Antibody mutations against phosphinothricin acetyltransferase

The target is bacterial phosphinothricin acetyltransferase: MSILIRAAKLEDIPVILEINNYEILQTTVNYDIVPKTLEEQENWIHQKENAGFPILVAEINGRVEGFAFYGTFRPKYGYRFTVEHSVYIGPDSRGKGLGRKLMEQLIGIAKEAGYHSMVGGIDSSNLGSLEFHRKLGFREVGRFKEIGHKFDKWLDLIFVQLLLEESN

The starting antibody Fv, with heavy and light chains each numbered sequentially: VH: EVQLVESGGGLVQPGGSLRLSCAASGFIYNNYYIHWVRQAPGKGLEWVASILMYSGSTSYADSVKGRFTISADTSKNTAYLQMNSLRAEDTAVYYCARTAYRIPWNPVIIFYWGQGTLVTVSS VL: DIQMTQSPSSLSASVGDRVTITCRASQSIIDLLAWYQQKPGKAPKLLIYSAFRLKSGVPSRFSGSRSGTDFTLTISSLQPEDFATYYCQQTYSSPYTFGQGTKVEIK

A model of the two together, with the target as the first chain:
């Protein structure tokens, strides 16, 4: 089994779109409801790259099976040292270390960019993701009750945080 | 560990040319700048040129515009400085420098410096 | 072009002394200023970026501050390894100009 972490390319857009739309339509991993078009996903990658934010993909045996990225937490100057991340692994590829490898590289890029803090929002029912982030050193810092609504249910969002300058 | 290795310095006559190389090692994410910064003997640091490895966008100090060209080969993580029409005042140690990964509000902080390569322009 | 005026051009101090070096920008650069240390015959190395952020691995005796367009590098207790020349650089806009340097000599 050959795992490669690399920067996303334009030819990855269809598979990124497929992974993203699966989560949009089938799970509470993503609180979006309307599936994205190919054009919307392509515009997203251009916007991230133009802003200087990384998008990483994970390949197993030459096939892209996951992606991770970060961006602006909030658009005010005082937040400039904080980024918010997301990580997605295809359902057939979980438990193979892709998420860990993706996030280790993403964290490394954030540190080398000079960021201080990385945050993420995780649906409270996603116990696997909460444990995954805890193992990476993220800590739960808050819970927003009933802040999301999907599948005719109110959803709680848990925020996790990693302080990037404590290592070394 | 990021490392930068300069090469191509040496002795050259006025009006001559040299090409400096800067080989960088590390992860393949290329949204950072390479700078060339020079230091004449006994003098301070002077920014010379920059290239954004992601896009190939370049900028130059007025003192070198039209004479120096910065370029990159992203497949080799290498930047080059082509120096033409060299003058005695171009004599300096030339440092390759790599910025932090680019961020929206502060894209050009130099996190890493090479060891420098000496360029001497003399008859 | 943004001019960076650094002072003093040199100073002598004893081990244990508090040392301050100043850098004045000719216009507002917000907090987009870096400080570098350079020892004789060596490449510079980054100490501080964004006026006050210590680069990982830099000793806590180094600190940076800003008041308007005036920036200060402070060494709270000078050590023998701090003998070096220090440069500020504005990272606000091209050309990314350096100050002329401050040489710190240990008595």
């Amino acid at each position: 089994m050959s795992i490669l972490i690399r920067a996303a390319k334009l030819e990855d857009i269809p598979v990124i779109l497929e992974i993203n739309n699966y989560e949009i339509l089938q799970t509470t991993v993503n609180y979006d409801i309307v599936p994205k078009t190919l054009e919307e996903q392509e515009n997203w990658i251009h916007q991230k790259e133009n802003a200087g934010f990384p998008i990483l993909v994970a390949e197993i045996n030459g096939r892209v099976e996951g992606f991770a990225f970060y961006g602006t937490f909030r658009p005010k100057y005082g937040y400039r040292f904080t980024v918010e991340h997301s990580v997605y692994i295809g359902p057939d590829s979980r438990g193979k270390g892709l998420g860990r490898k993706l996030m280790e590289q993403l964290i490394g890029i954030a540190k080398e960019a000079g960021y201080h803090s990385m945050v993420g929002g995780i649906d409270s029912s996603n116990l696997g993701s909460l444990e995954f982030h805890r193992k990476l050193g993220f800590r739960e810092v808050g819970r927003f009750k009933e802040i999301g609504h999907k599948f005719d249910k109110w959803l709680d969002l848990i925020f996790v945080q990693l302080l990037l300058e404590e290592s070394n | 560990e990021v490392q930068l290795v300069e090469s191509g310095g040496g002795l050259v006559q006025p009006g001559g040319s040299l090409r400096l190389s800067c080989a960088a090692s590390g992860f393949i994410y290329n949204n950072y700048y390479i700078h060339w910064v020079r230091q004449a003997p006994g003098k301070g640091l002077e920014w010379v040129a920059s290239i954004l490895m992601y896009s190939g966008s370049t900028s130059y100090a007025d003192s070198v515009k039209g004479r120096f060209t910065i370029s990159a080969d992203t497949s080799k993580n290498t930047a080059y400085l082509q120096m033409n029409s060299l003058r005695a005042e171009d004599t300096a140690v030339y440092y390759c420098a790599r910025t932090a990964y680019r961020i929206p509000w502060n894209p050009v902080i130099i996190f890493y410096w090479g060891q420098g390569t000496l360029v001497t322009v003399s008859s | 072009d943004i001019q960076m005026t650094q002072s003093p051009s040199s100073l002598s101090a004893s081990v244990g002394d508090r040392v301050t070096i100043t850098c004045r920008a000719s216009q507002s650069i917000i907090d987009l200023l870096a400080w570098y240390q350079q020892k004789p015959g060596k490449a510079p190395k980054l100490l501080i970026y964004s006026a006050f952020r210590l680069k990982s691995g830099v000793p806590s005796r180094f600190s940076g501050s800003r008041s308007g367009t005036d920036f200060t590098l402070t060494i709270s207790s000078l050590q023998p390894e701090d003998f070096a020349t220090y440069y500020c650089q504005q990272t606000y806009s091209s050309p990314y100009t350096f100050g002329q340097g401050t040489k710190v000599e240990i008595k």

All structures and binding effects here are computational predictions, not experimental measurements.

Should I prioritize light Y49S when choosing which binders to make? No, binding is predicted to fall. In the starting design, our first baseline, this framework tyrosine rests against target G114, and the mutant cannot be placed reliably on the target. Glycine leaves backbone exposed for a flat ring to cover, and serine is probably too short to do so.

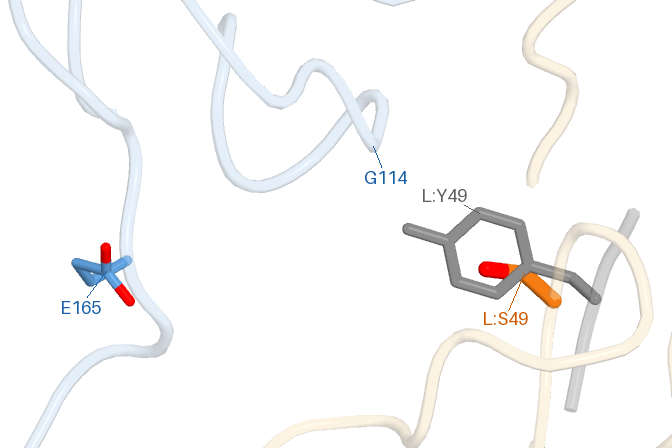
Light Y49S near target G114 and E165, with the old side chain gray, the new one orange and target residues blue. Throughout, dashed lines are the polar contacts of just the one model drawn; some don't hold up in repeat predictions, and the text doesn't count them.

What is the expected effect of heavy Y101F/R102Y/I103T with light S50R? It is expected to diminish binding. In the baseline's CDR-H3, Y101 lies against target I109 and E112, R102 hydrogen-bonds to the backbone of target N50, and I103 touches target Y115. Light S50 in CDR-L2 meets target F81. The mutant yields no trustworthy pose, so the loss cannot be traced to any one mutation.

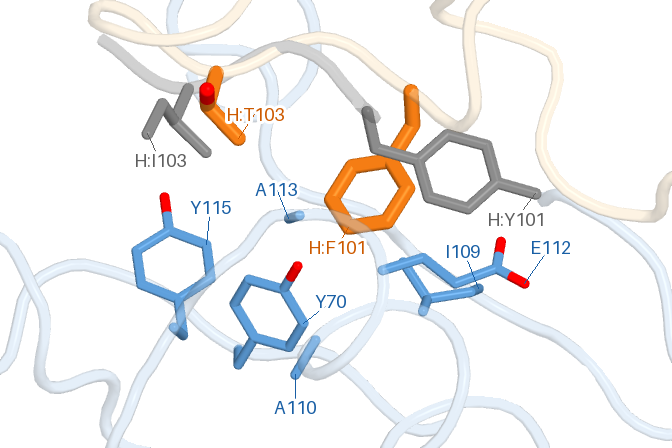
Heavy Y101F/I103T near target I109, E112, A113 and Y115.

For binding to the target, is heavy Y32F an upgrade or a downgrade? A predicted upgrade, and it becomes the baseline. Neither ring at this CDR-H1 position makes steady contact with the target, but the backbone of heavy Y101 gains a hydrogen bond to target E112. Removing the hydroxyl may help indirectly, by changing how the neighboring loops settle.

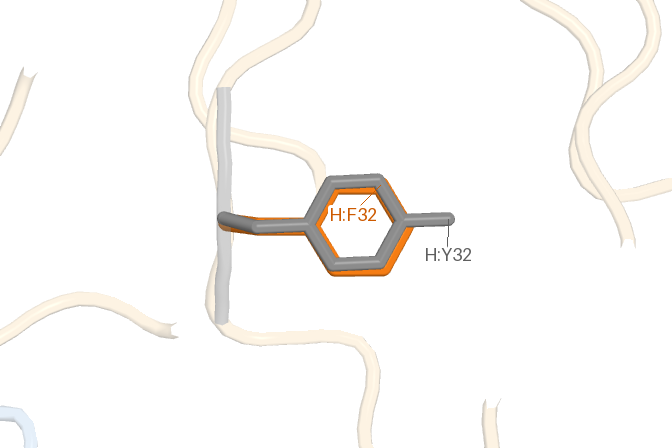
Heavy Y32F, with no target residue close enough to be drawn.

Does heavy S55D/I103S with light L32N weaken or strengthen binding? It strengthens predicted binding, and all three mutations are carried forward. Heavy I103 touches target A113 and Y115, whereas the smaller serine keeps only Y115. Heavy position 55 in CDR-H2 has no steady contact before or after, and light position 32 in CDR-L1 gives up a faint touch on target Y77.

Elsewhere, heavy W105 gains packing against target G114 and Y115, and light S50 against target F81, although the heavy Y101 backbone bond is lost. Trimming residue 103 may give the tryptophan room, but that mutation is not tested alone.

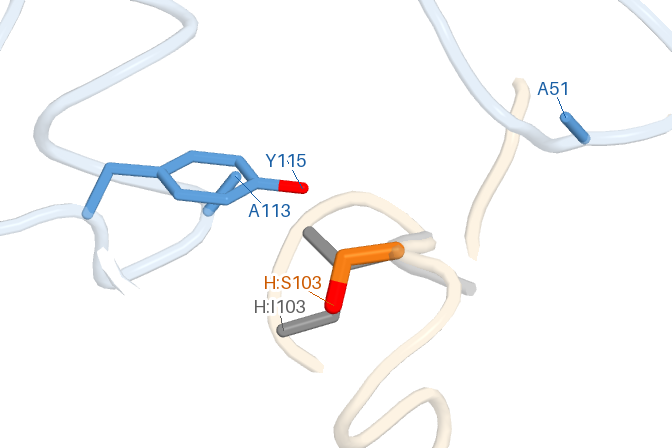
Heavy I103S near target A51, A113 and Y115.

Does heavy N31R/Y101N/F111R with light S50Y bring about stronger binding than the baseline? No, predicted binding weakens sharply. Heavy R31 replaces a hydrogen bond to the backbone of target E49 with a salt bridge to that residue. Heavy N101 and R111 hydrogen-bond to target E112, and light Y50 extends from target F81 to A113 and G114.

However, the packing of heavy Y101 on target I109 and A113 disappears, heavy W105 leaves target F81 and G114, and heavy R102 loses its bond to target N50. The new polar contacts, which must compete with water, seem a poor trade for that aromatic packing.

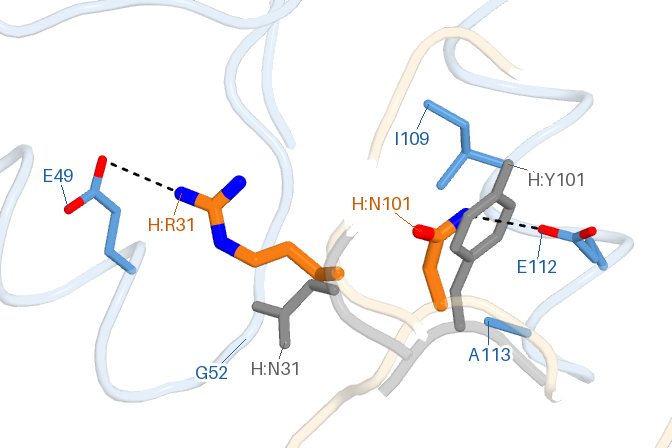
Heavy Y101N/N31R near target E49, G52, I109, E112 and A113.

Should I prioritize heavy A100P? No, binding is predicted to fall steeply. The CDR-H3 alanine sits against target A113, while the proline makes no steady contact and the antibody shifts. Heavy Y101 leaves the target helix bearing I109, E112 and A113 for target N50. New contacts from heavy W105 to target F53 and heavy N106 to target G52 apparently do not compensate. Proline restricts the backbone, which may hinder the fit of this version of the loop.

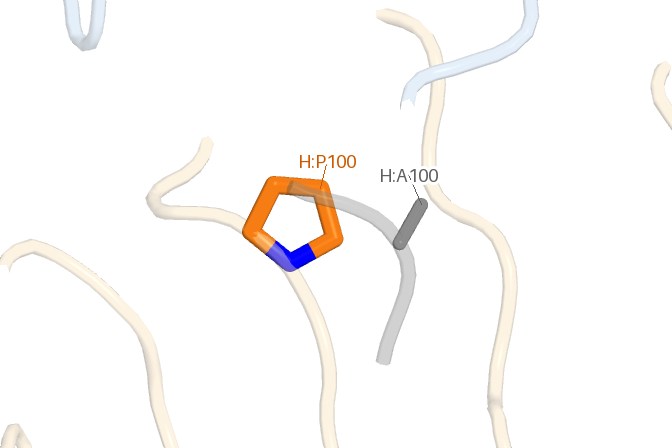
Heavy A100P, with the old binder laid onto the new pose and no target residue close enough to be drawn.

What effect on binding should I expect from heavy T99S/A100F/S103K with light I30L? Expect diminished binding. Heavy F100 spreads from target A113 onto I109 and E112, and heavy residue 103 moves from target Y115 to N50 and A51. Heavy residue 99 still has no steady contact, and light residue 30 stays on target Y77. The pose shifts, pulling heavy Y29 and Y101 off target I109. The bulky phenylalanine may be competing for their surface, though the other mutations could contribute.

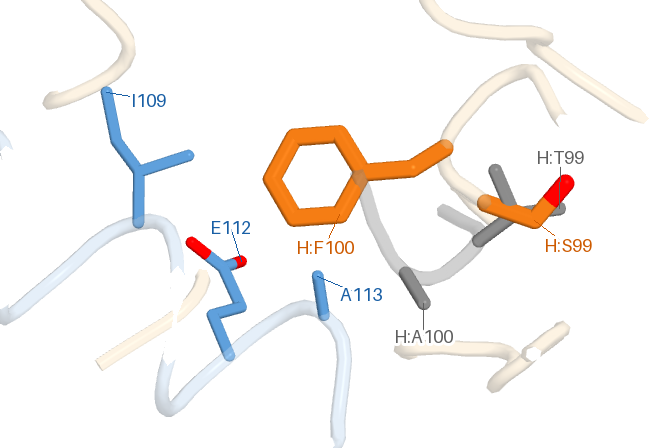
Heavy A100F/T99S near target I109, E112 and A113, with the old binder laid onto the new pose.

Is heavy Y29L/Y101R with light F52R an upgrade or a downgrade? A large predicted downgrade, with no dependable pose. In the baseline, heavy Y29 in CDR-H1 covers target P54 and I109 and hydrogen-bonds to the backbone of target G52. Heavy Y101 also covers target I109, and light F52 in CDR-L2 meets target F81. Leucine cannot form a side-chain hydrogen bond, and the arginines bring charge to largely nonpolar surfaces; either could be costly.

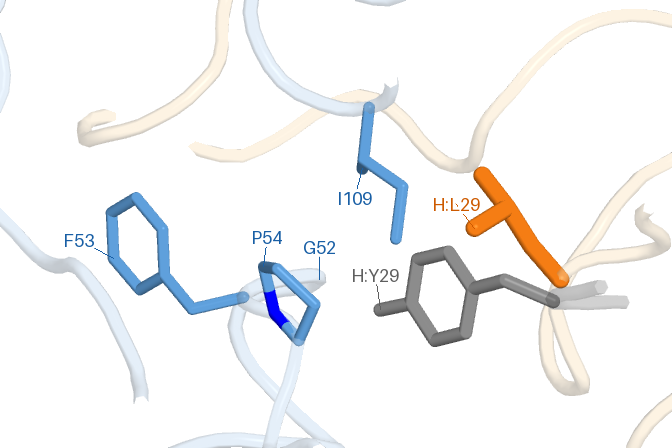
Heavy Y29L near target G52, F53, P54 and I109, with the mutant laid onto the earlier design's pose.

Does heavy Y29V/Y101R with light D31N/F52W weaken or strengthen binding? It greatly weakens predicted binding, and again no pose is reliable. Light position 52 stays aromatic, but light D31N removes the charge behind a salt bridge to target R80. This mutant and the previous one both replace heavy Y29 and Y101, which suggests that the tyrosines matter without showing which matters more.

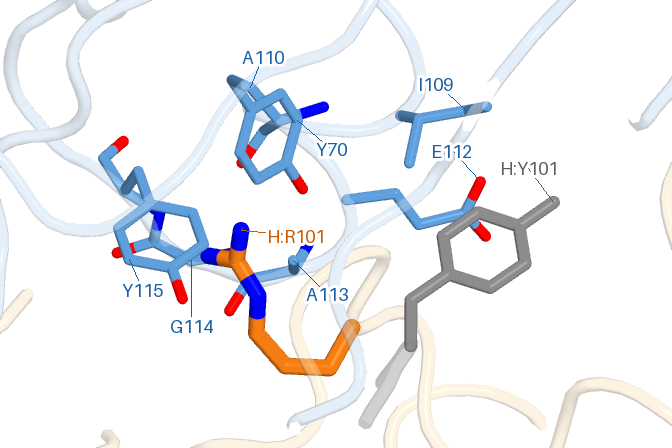
Heavy Y101R near target I109, E112, A113 and Y115, with the mutant laid onto the earlier design's pose.

Does heavy A100P/V108G/I110L/F111A give stronger binding than the baseline? Yes, stronger binding is predicted, and this mutant takes over as the baseline. Proline now lies against target E112 as well as A113. Heavy residue 111 loses its packing on target E112, and heavy residues 108 and 110 make no steady contact before or after.

Hydrogen bonds appear from the heavy Y101 backbone to target E112, heavy N106 to the target A113 backbone, and light N32 to target Y77. Since proline alone fares badly, its companions probably help, perhaps by giving CDR-H3 more room and flexibility.

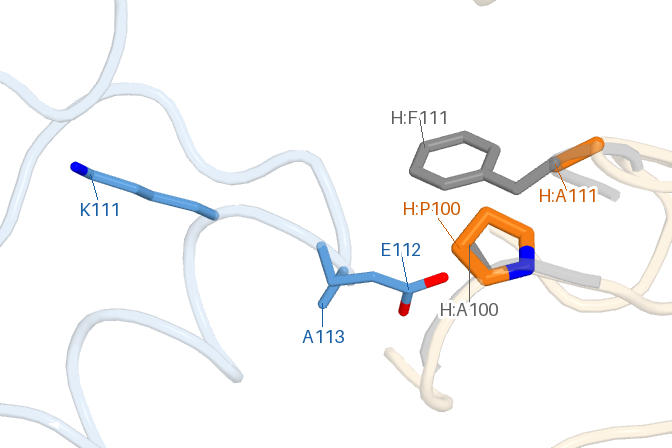
Heavy A100P/F111A near target K111, E112 and A113.

Should I prioritize heavy R98V? No, predicted binding falls. This arginine at the base of CDR-H3 forms a salt bridge with target E112, which the short, neutral valine cannot replace. The heavy Y101 and N106 hydrogen bonds also go, as does the contact of heavy P100 with target A113. Heavy I28 and light Y49 gain some packing, but the charge pair seems more valuable, perhaps because it holds the loop against the helix.

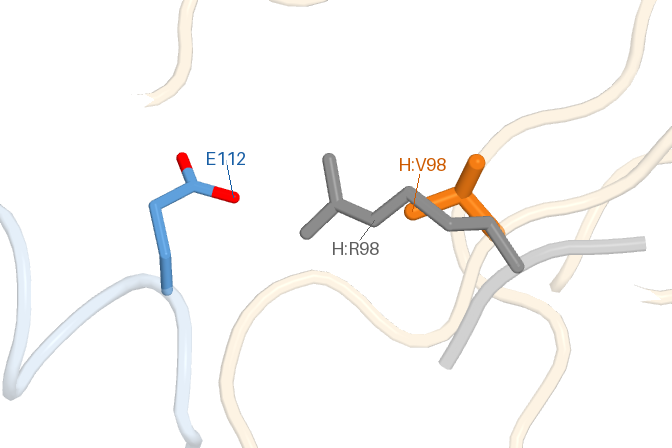
Heavy R98V near target E112.

In short, what is the expected effect of heavy P100A? It is expected to enhance binding, so the restored alanine is kept. Both residues touch target E112 and A113, and the contact changes lie elsewhere. Heavy Y29 leaves target P54 and reaches R6, A7 and L56 on the target's strands, while heavy Y101 loses packing on target E112 and heavy N106 loses its hydrogen bond. A freer backbone may allow better seating. The earlier gain thus appears to come from heavy V108G/I110L/F111A as a group.

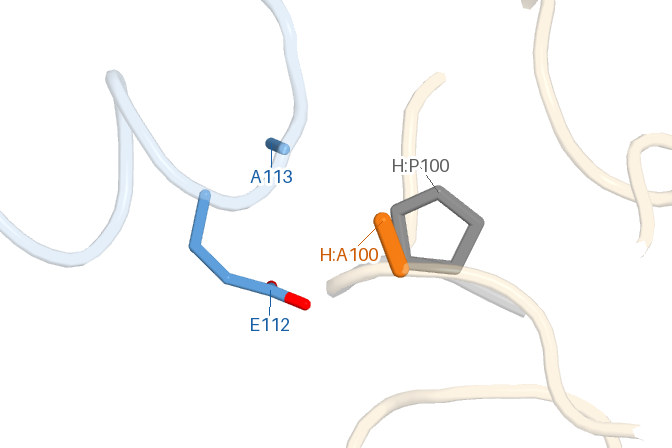
Heavy P100A near target E112 and A113.

Is heavy A100P/Y101G with light Y49W an upgrade or a downgrade? A large downgrade is predicted. Heavy Y101 covers target P54, I109 and A113, whereas glycine only grazes target E112 and A113. Proline keeps just the target A113 contact, and heavy Y29 loses target R6, L56 and a hydrogen bond to Q105. Light W49 turns faint contacts into packing on target F81 and G114, but that apparently cannot offset the missing ring and the return of proline.

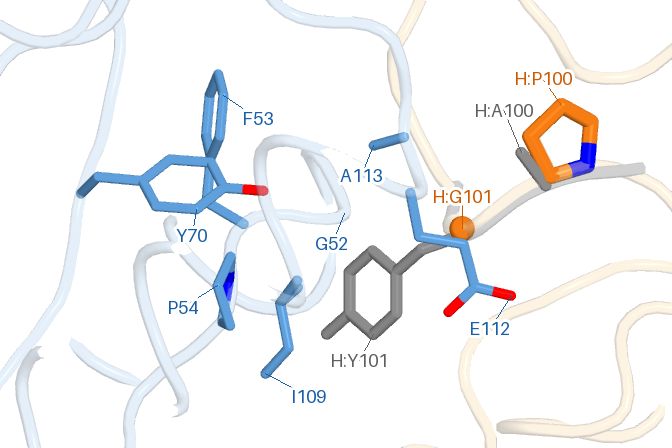
Heavy Y101G/A100P near target P54, I109, E112 and A113.

Does heavy Y54H/P104M with light I30Q weaken or strengthen binding? It weakens predicted binding substantially. Heavy Y54 in CDR-H2 lies along target E49 and hydrogen-bonds to it, while the shorter histidine hardly reaches it. Heavy P104 rests on target F53, but methionine only brushes target R80. Light Q30 trades packing on target Y77 for a hydrogen bond, and heavy Y29 slips from the target's strands back to G52 and P54. Any of these changes could contribute.

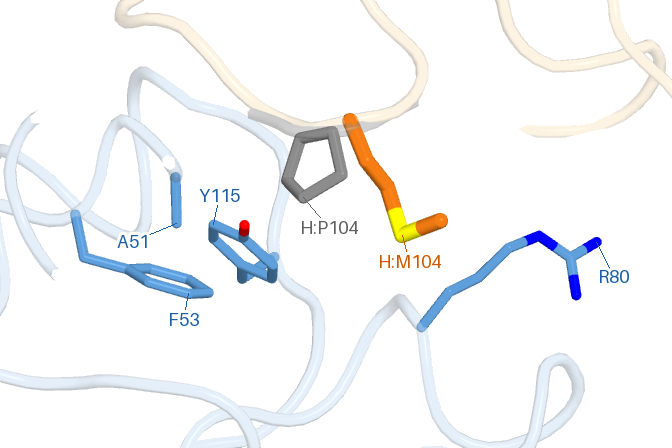
Heavy P104M near target A51, F53, R80 and Y115.

The best design carries heavy Y32F/S55D/I103S/V108G/I110L/F111A and light L32N, and is predicted to bind far better than the start, with a confidently modelled interface: VH: EVQLVESGGGLVQPGGSLRLSCAASGFIYNNFYIHWVRQAPGKGLEWVASILMYDGSTSYADSVKGRFTISADTSKNTAYLQMNSLRAEDTAVYYCARTAYRSPWNPGILAYWGQGTLVTVSS VL: DIQMTQSPSSLSASVGDRVTITCRASQSIIDNLAWYQQKPGKAPKLLIYSAFRLKSGVPSRFSGSRSGTDFTLTISSLQPEDFATYYCQQTYSSPYTFGQGTKVEIK

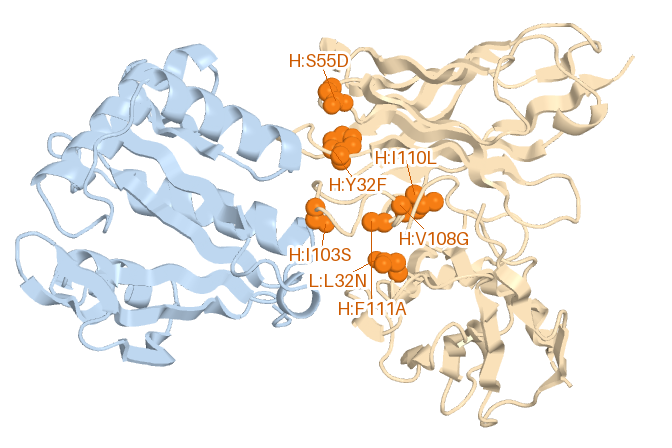
The final complex, with the target pale blue, the binder pale orange and side chains that differ from the start as orange spheres.

The predictions favor keeping the tyrosines at heavy 29 and 101 over the nonpolar patch around target I109, and the tryptophan at heavy 105 against target R80, F81, G114 and Y115. They favor complementary charges, with heavy R98 facing target E112, light D31 facing target R80 and light R53 facing target E165. The favored design also has heavy Y54 and R102 hydrogen-bonding around target E49 and N50, heavy P104 on target F53, and light I30 and N32 beside target Y77. Small residues appear to suit heavy 100, 103, 108 and 111.

Single mutations argue against proline at heavy 100, valine at heavy 98 and serine at light 49; the remaining advice rests largely on modelled contacts and combined mutations. In general, the predictions favor adjusting the residues that support the contact loops, and disfavor crowding CDR-H3 or giving up its aromatic packing for extra polar contacts.